# Side-chain swaps in a minibinder against an Arachnia propionica phosphatase

The target, a low molecular weight phosphatase family protein (possibly a single domain of it): MPSVLFVCSRNSGKSQMAAALLRSRSGGRVDVYSAGTRPGPAVNEEARASLARLGVVLGNERPTLLDPELLADVDRVVVLGYEAVVAPVPGMKGTIEAWHLDEPSAHGIQGETRMDLIRDELDDRVAGLIKELGVEDLQIDEEEDEPTVVITPSSRCRSGS

The starting minibinder, 63 residues long: QLEKIMKKFEWLAMQAMLERKAELLKENGEDPREFDFKDMTEEDMKIYKIYLYIYIYIYIKNQ

The predicted pose of the binder on its target:
Amino acid sequence: MPSVLFVCSRNSGKSQMAAALLRSRSGGRVDVYSAGTRPGPAVNEEARASLARLGVVLGNERPTLLDPELLADVDRVVVLGYEAVVAPVPGMKGTIEAWHLDEPSAHGIQGETRMDLIRDELDDRVAGLIKELGVEDLQIDEEEDEPTVVITPSSRCRSGS
Amino acid sequence: QLEKIMKKFEWLAMQAMLERKAELLKENGEDPREFDFKDMTEEDMKIYKIYLYIYIYIYIKNQ
């Protein structure tokens, strides 16, 4: 079963959201972890509320210090944002990659909208990651379960790729 | 057991050096996540060794 570790600095927002989104999409078919290089005291409640607006539950997660033993054992390590860097472990099983995420506050976007935009970019990236892992994405079936998506002209009904 | 502890200190020292390097790179407008360990300088290695000494010293002092 594939394993993924999301890392940010405080492990209170971005890495918690990415992990929750991948857990939701994979339905327990991926071992998903998150950690911080300098973990904070608690999960960011704006992040929890943002996930809840999608029906994704974060649960009793708490920020956790990055552990080199876990880092060495996972298939994919994903570093989120500019504020965290991760040294590789010699002989580690998997790879380390970075996702360069937009920061909506740099464009004057704050509050719930800011967090929802971060969540949505993470969700798009997670959807790509689950394809790379070869794991069935439980959310792809929503489009095929008869959504009335055809009438939204702002949607990219043009098969944008 | 001691070997496992030393490997952990080696990683922590490398991580601490990398975090310091990342701050310097950010000050210069560079992306710290694109740092390649093949590009470690002699100064980077000195910083790594300082952090490694600090972790070992703290461990010994707390025994």

The site centres on a hydrophobic target loop running from Val85 to Val89, along with Leu66 and the helical Pro68, Glu69 and Leu71. The binder lays its first helix across this patch, and the loop after that helix reaches the target's Tyr82. None of these binders has been made or assayed, so every structure and binding effect here is a prediction.

Each design is built from and compared with the reference, the best design so far, which is initially the starting sequence.

## 1. Gln15Tyr and Asp31Gln

These swaps are predicted to be strongly deleterious. In the reference, the binder's Gln15 hydrogen-bonds to the target backbone at Val85 and Ala87, and its Asp31 rests against the target's Tyr82. The variant has no reliable pose. A bulky ring probably cannot reproduce the amide's bonds, though either swap could be responsible.

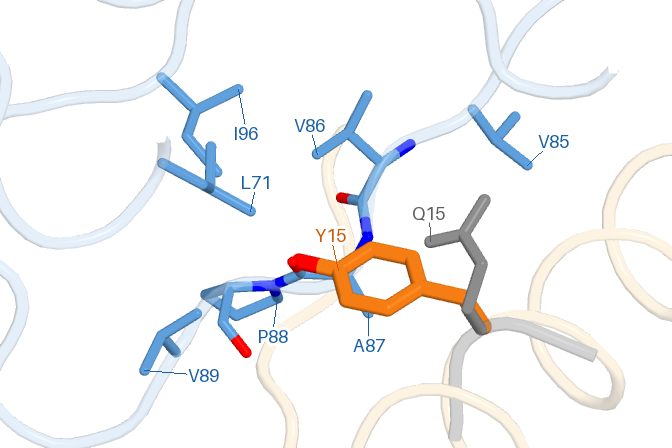
Gln15Tyr beside target Val85, Val86 and Ala87, with the old side chain in gray, the new one in orange and target residues in blue. Here and below, any dashes link polar atoms that lie close in one sampled model; a bond that most other predictions lack is treated as absent in the text.

## 2. Leu18Tyr, Glu23Arg, Pro32Lys and Phe37Ala

The design ranks far worse. Binder residues Leu18, Pro32 and Phe37 together cover the target's Val85 to Pro88 in the reference, while Glu23 only grazes the target's Arg38. With several hydrophobic contacts altered at once and no credible complex to inspect, the blame cannot be assigned.

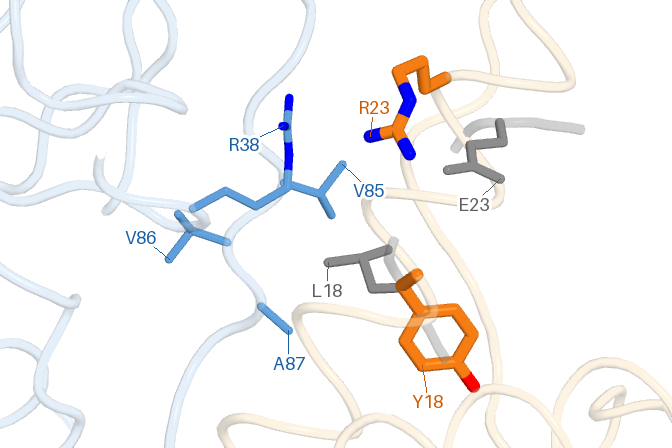
Leu18Tyr and Glu23Arg with target Arg38, Val85, Val86 and Ala87.

## 3. Ala22Leu and Arg33Ser

The modelled interaction gets stronger, and this design becomes the reference. Ala22 touches only the target's Val85, whereas the longer leucine also reaches Glu83 and Ala84. Ser33 stays against the target's Tyr82 but gives up the arginine's hydrogen bonds to Gly81 and His100. The binder's Leu18, Asp31 and Phe37 also lose some packing. Wider coverage by leucine may outweigh these losses, but the swaps are not tried separately.

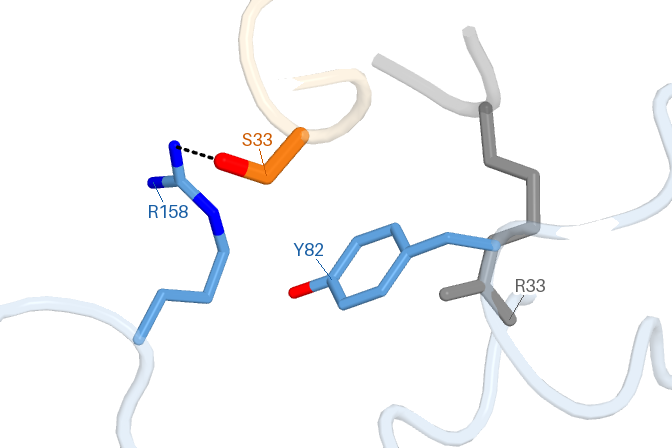
Arg33Ser with target Tyr82 and Arg158.

## 4. Leu12Met, Lys26Arg, Ser33Gly and Phe37Met

The set is predicted to be neutral, and the reference stays. Binder position 12 makes no lasting contact in either form, and position 26 only skims the target near Glu83. Gly33 and Met37 let go of the target's Tyr82 and Pro88 respectively, while the binder's Lys8 settles against Pro68. Those binder loop contacts therefore seem dispensable.

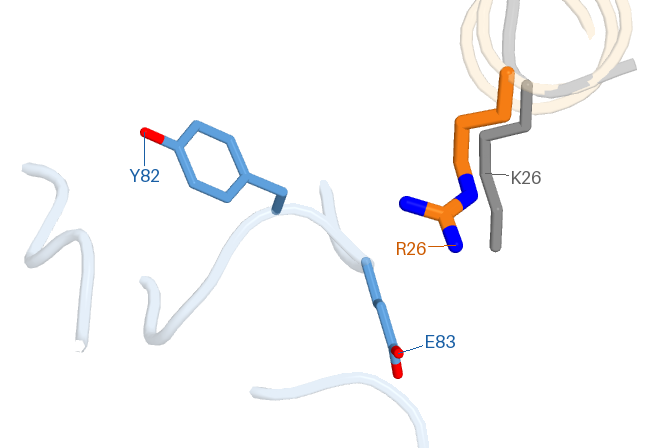
Lys26Arg with target Tyr82 and Glu83.

## 5. Trp11Ser and Glu19Arg

The ranking falls sharply. The binder's Trp11 spans the target's Leu66, Pro68, Leu71, Ala87 and Val89 and hydrogen-bonds to the Ala87 backbone, whereas Glu19 merely brushes the target's Thr37 and Val85. Serine is much too small to cover the indole's surface, which is the likelier reason that no convincing pose emerges.

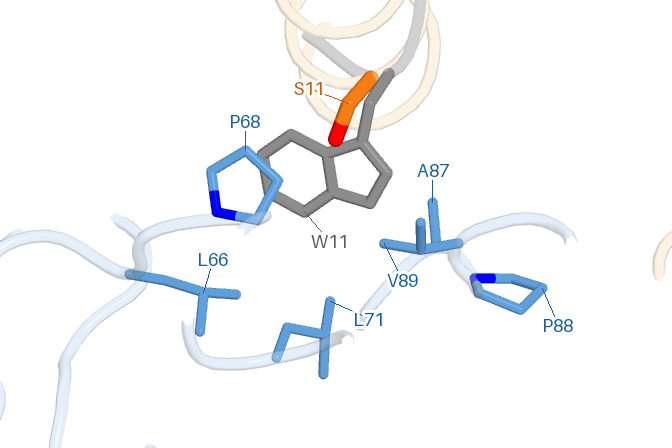
Trp11Ser with target Leu66, Pro68, Leu71, Ala87 and Val89.

## 6. Gln15Arg and Pro32Leu

The modelled interaction gets much weaker, with no dependable pose. The swaps disturb Gln15's bonds to the target backbone and Pro32's contact with the target's Tyr82. Glutamine can both donate and accept hydrogen bonds, while the longer arginine side chain only donates, so it may be a poor match for that backbone.

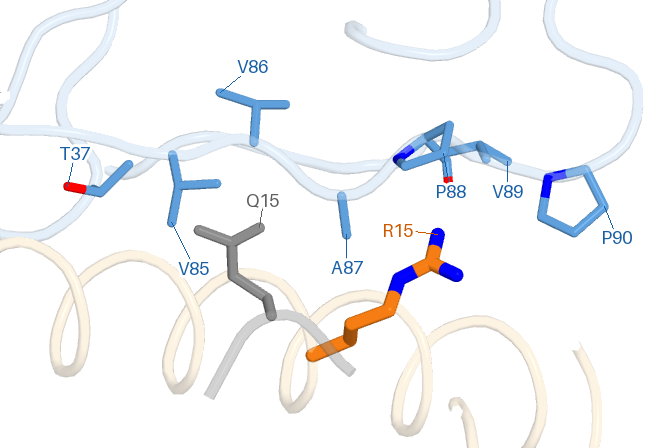
Gln15Arg with target Thr37 and the loop from Val85 to Pro90.

## 7. Glu23Ile and Phe35Val

This design ranks about level with the reference, which is kept. There, Glu23 forms a salt bridge with the target's Arg38 and Phe35 leans on the target's Val85. Neither replacement holds a contact, which suggests that both interactions contribute little.

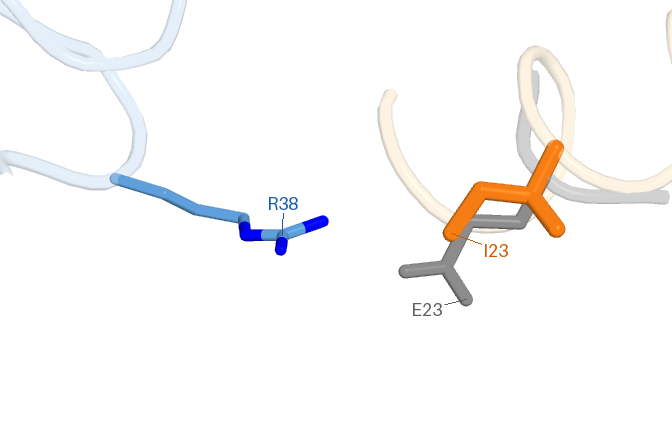
Glu23Ile with target Arg38.

## 8. Lys4Ala and Gln15Asn

The pair is predicted to be highly deleterious, and the binder cannot be placed with confidence. Alanine removes Lys4's salt bridge to the target's Glu69. Asparagine keeps the amide of Gln15 but is one carbon shorter, perhaps too short to reach the target backbone at Val85 and Ala87.

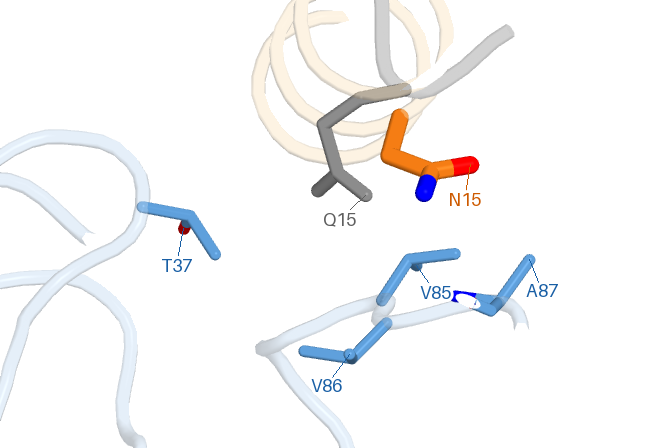
Gln15Asn with target Thr37, Val85, Val86 and Ala87.

## 9. Lys4Gln, Met14His, Glu19Asp and Glu23Lys

The modelled interaction is essentially unchanged, so the swaps are not carried forward. His14 sits against the target's Ala87 as methionine does, and Asp19 remains marginal. The salt bridges to the target's Glu69 and Arg38 both vanish, as does the binder's Pro32 contact with Tyr82. Since Lys4 is expendable here, Gln15Asn becomes the likelier cause of the drop in design 8.

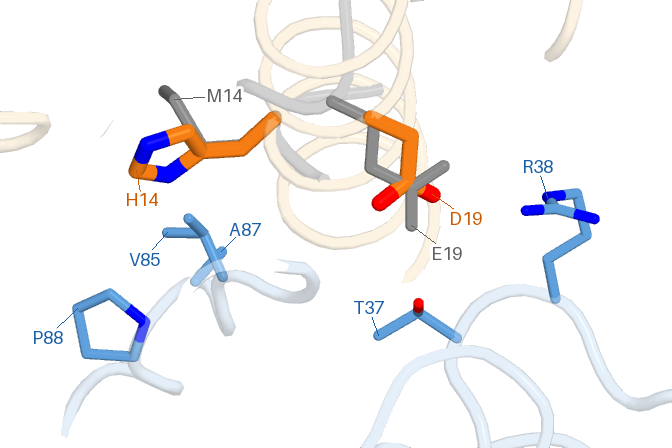
Met14His and Glu19Asp with target Thr37, Arg38, Val85, Ala87 and Pro88.

## 10. Lys8Arg and Glu23Asp

These swaps are predicted to be beneficial and give a new reference. Lys8 hardly reaches the target's Pro68, but Arg8 lies against it and forms salt bridges with the flanking Asp67 and Glu69. Asp23 keeps the bridge to the target's Arg38, and the binder's Glu19 now joins it. Arginine's long, broad charged group plausibly suits this acidic edge, although Asp23 may share the credit.

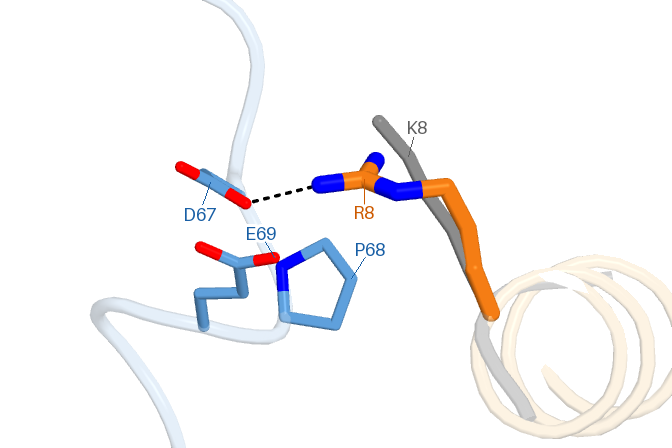
Lys8Arg with target Asp67, Pro68 and Glu69.

## 11. Lys4Leu, Gln15Arg, Ser33Ala and Phe37Tyr

The design ranks far below the reference and yields no trustworthy pose. Binder positions 4, 33 and 37, which touch the target's Glu69, Tyr82 and Val85 respectively, have all tolerated other swaps. Suspicion therefore falls on the loss of Gln15's backbone hydrogen bonds.

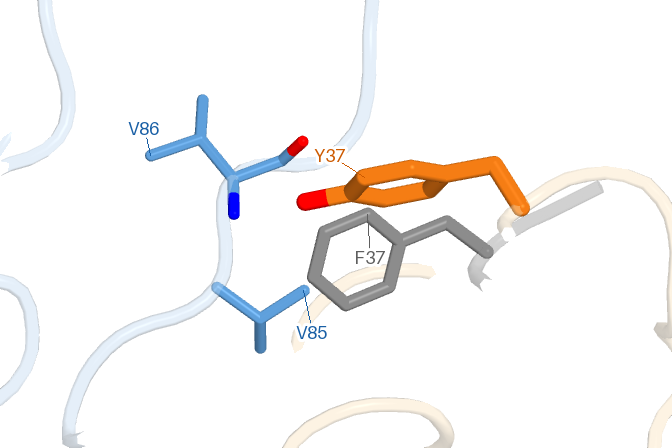
Phe37Tyr with target Val85 and Val86.

## 12. Arg8Met and Trp11Ile

Here the modelled interaction weakens greatly, and no settled pose remains. Methionine cannot form Arg8's salt bridges to the target's Asp67 and Glu69. Isoleucine is hydrophobic but lacks both Trp11's flat ring and its hydrogen-bond donor for the target's Ala87. Hydrophobicity alone may be insufficient at position 11, though the two losses cannot be separated.

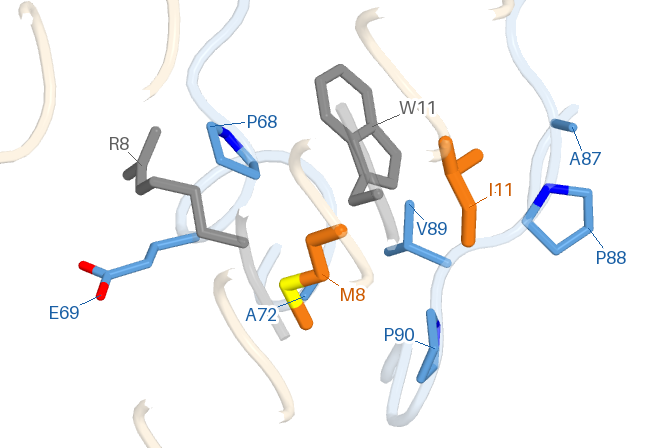
Trp11Ile and Arg8Met with target Pro68, Glu69, Ala87 and Val89.

## 13. Arg8Ile, Gln15Arg, Asp23Leu and Lys26Met

A large deleterious effect is predicted, and the binder's position becomes uncertain. Arg8 and Asp23 lose the charges that pair with the target's Asp67, Glu69 and Arg38, and Gln15 loses its amide. Lys26 has little contact to lose. Earlier designs make binder positions 15 and 8 the main suspects.

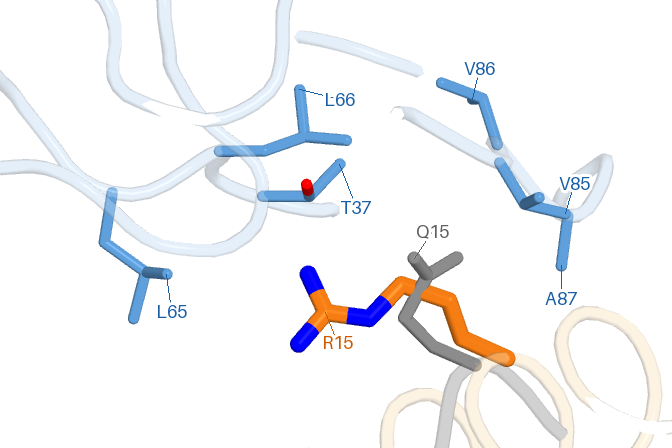
Gln15Arg with target Thr37, Leu65, Leu66 and Val85 to Ala87.

## 14. Leu18Arg, Glu19Arg, Leu22Ala and Lys26Pro

This combination ranks much worse, with no well-defined complex. Arg18 puts a charge where leucine covers the target's Val85 and Ala87, and Arg19 replaces a salt-bridge partner of the target's Arg38 with a like charge. Ala22 shrinks the side chain lying on the target's Ala84 and Val85, and Pro26 may distort the binder's helix. Any of these could contribute.

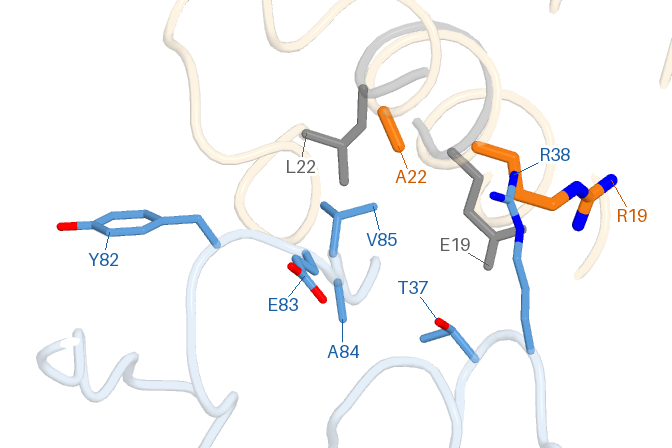
Glu19Arg and Leu22Ala with target Thr37, Arg38 and Tyr82 to Val85.

## 15. Arg8Lys, Leu22Pro, Asp23Glu and Ile50Lys

The modelled interaction is far weaker, and no firm pose is found. Lys8 and Glu23 simply restore residues from an earlier reference that docks well. Proline, however, replaces Leu22's contact with the target's Ala84 and Val85 and probably kinks the binding helix. Ile50, on the binder's second helix, has no persistent target contact, but a charge there could upset the fold.

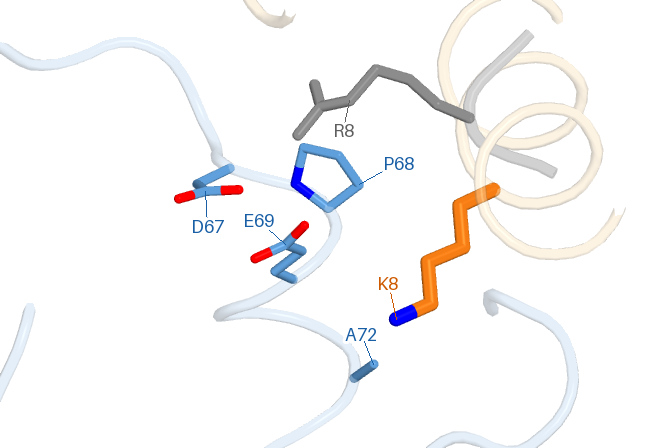
Arg8Lys with target Asp67, Pro68, Glu69 and Ala72.

## 16. Gln1Ser, Leu18Tyr, Glu19Asn and Leu25Ile

The design ranks better and takes over as the reference. Leu18 covers the target's Val85 and Ala87, and the tyrosine ring extends this to Val86 and Pro88. Asn19 rests on the target's Arg38 in place of a salt bridge, and the binder's Arg8 loses its bridge to Glu69. Binder positions 1 and 25 stay clear of the target.

The broader ring is the most plausible source of the gain. Leu18Tyr also appears in design 2, so that drop probably reflects the accompanying swaps or the different background.

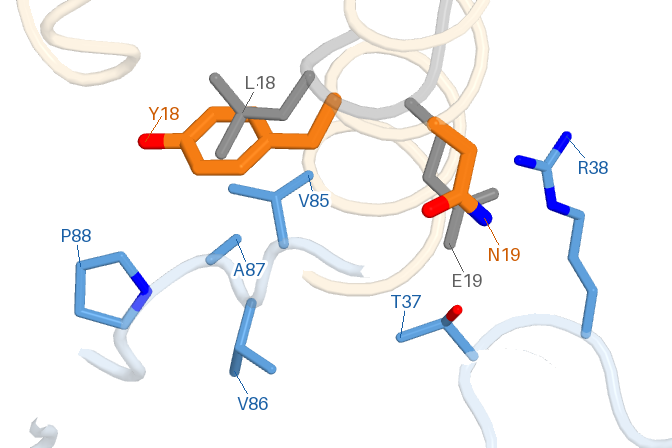
Leu18Tyr and Glu19Asn with target Thr37, Arg38 and Val85 to Pro88.

## 17. Gln15Ile and Tyr18Thr

Both swaps together are predicted to be strongly deleterious, and the reference stands. Ile15 has no side-chain group to bond with the target backbone and only skims the target's Thr37, Leu65 and Leu66. Thr18 retains just Val85 from the tyrosine's footprint.

The binder appears to shift. Its Arg8 leaves the target's Asp67 and Pro68, and its Trp11 leaves Leu71. New contacts from Trp11 to Leu66 and Asp67, and from Asn19 to Thr37, evidently do not compensate.

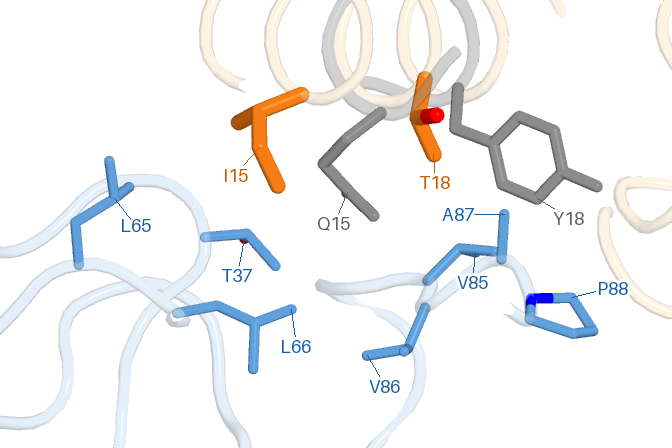
Gln15Ile and Tyr18Thr with target Thr37, Leu65, Leu66 and Val85 to Pro88.

## The best design and what the target wants

Design 16 is the best overall: SLEKIMKRFEWLAMQAMYNRKLDLIKENGEDPSEFDFKDMTEEDMKIYKIYLYIYIYIYIKNQ

It carries the swaps from designs 3, 10 and 16, ranks far better than the start and has a confidently predicted interface.

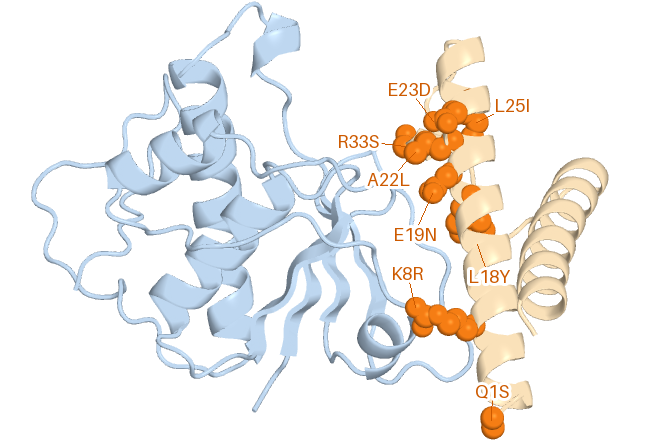
The whole final complex, with the target in pale blue, the binder in pale orange and side chains that differ from the start as orange spheres.

The predictions favor a binder helix anchored by Trp11 and Gln15. Tryptophan covers the target's hydrophobic patch around Leu66, Pro68, Leu71 and Val89, and glutamine bonds to its backbone at Val85 and Ala87. Every design that replaces either ranks far worse, although always with other swaps present.

Around these anchors, the predictions favor a broad aromatic at binder position 18 over the target's Val85 to Pro88, leucine at 22 against Ala84 and Val85, and arginine at 8 beside Asp67 and Pro68. Binder positions 4, 14, 23, 33, 35 and 37 appear more forgiving. The changes to avoid are shrinking the side chains at 11 and 18, altering the length or chemistry of Gln15, and putting proline in the binding helix.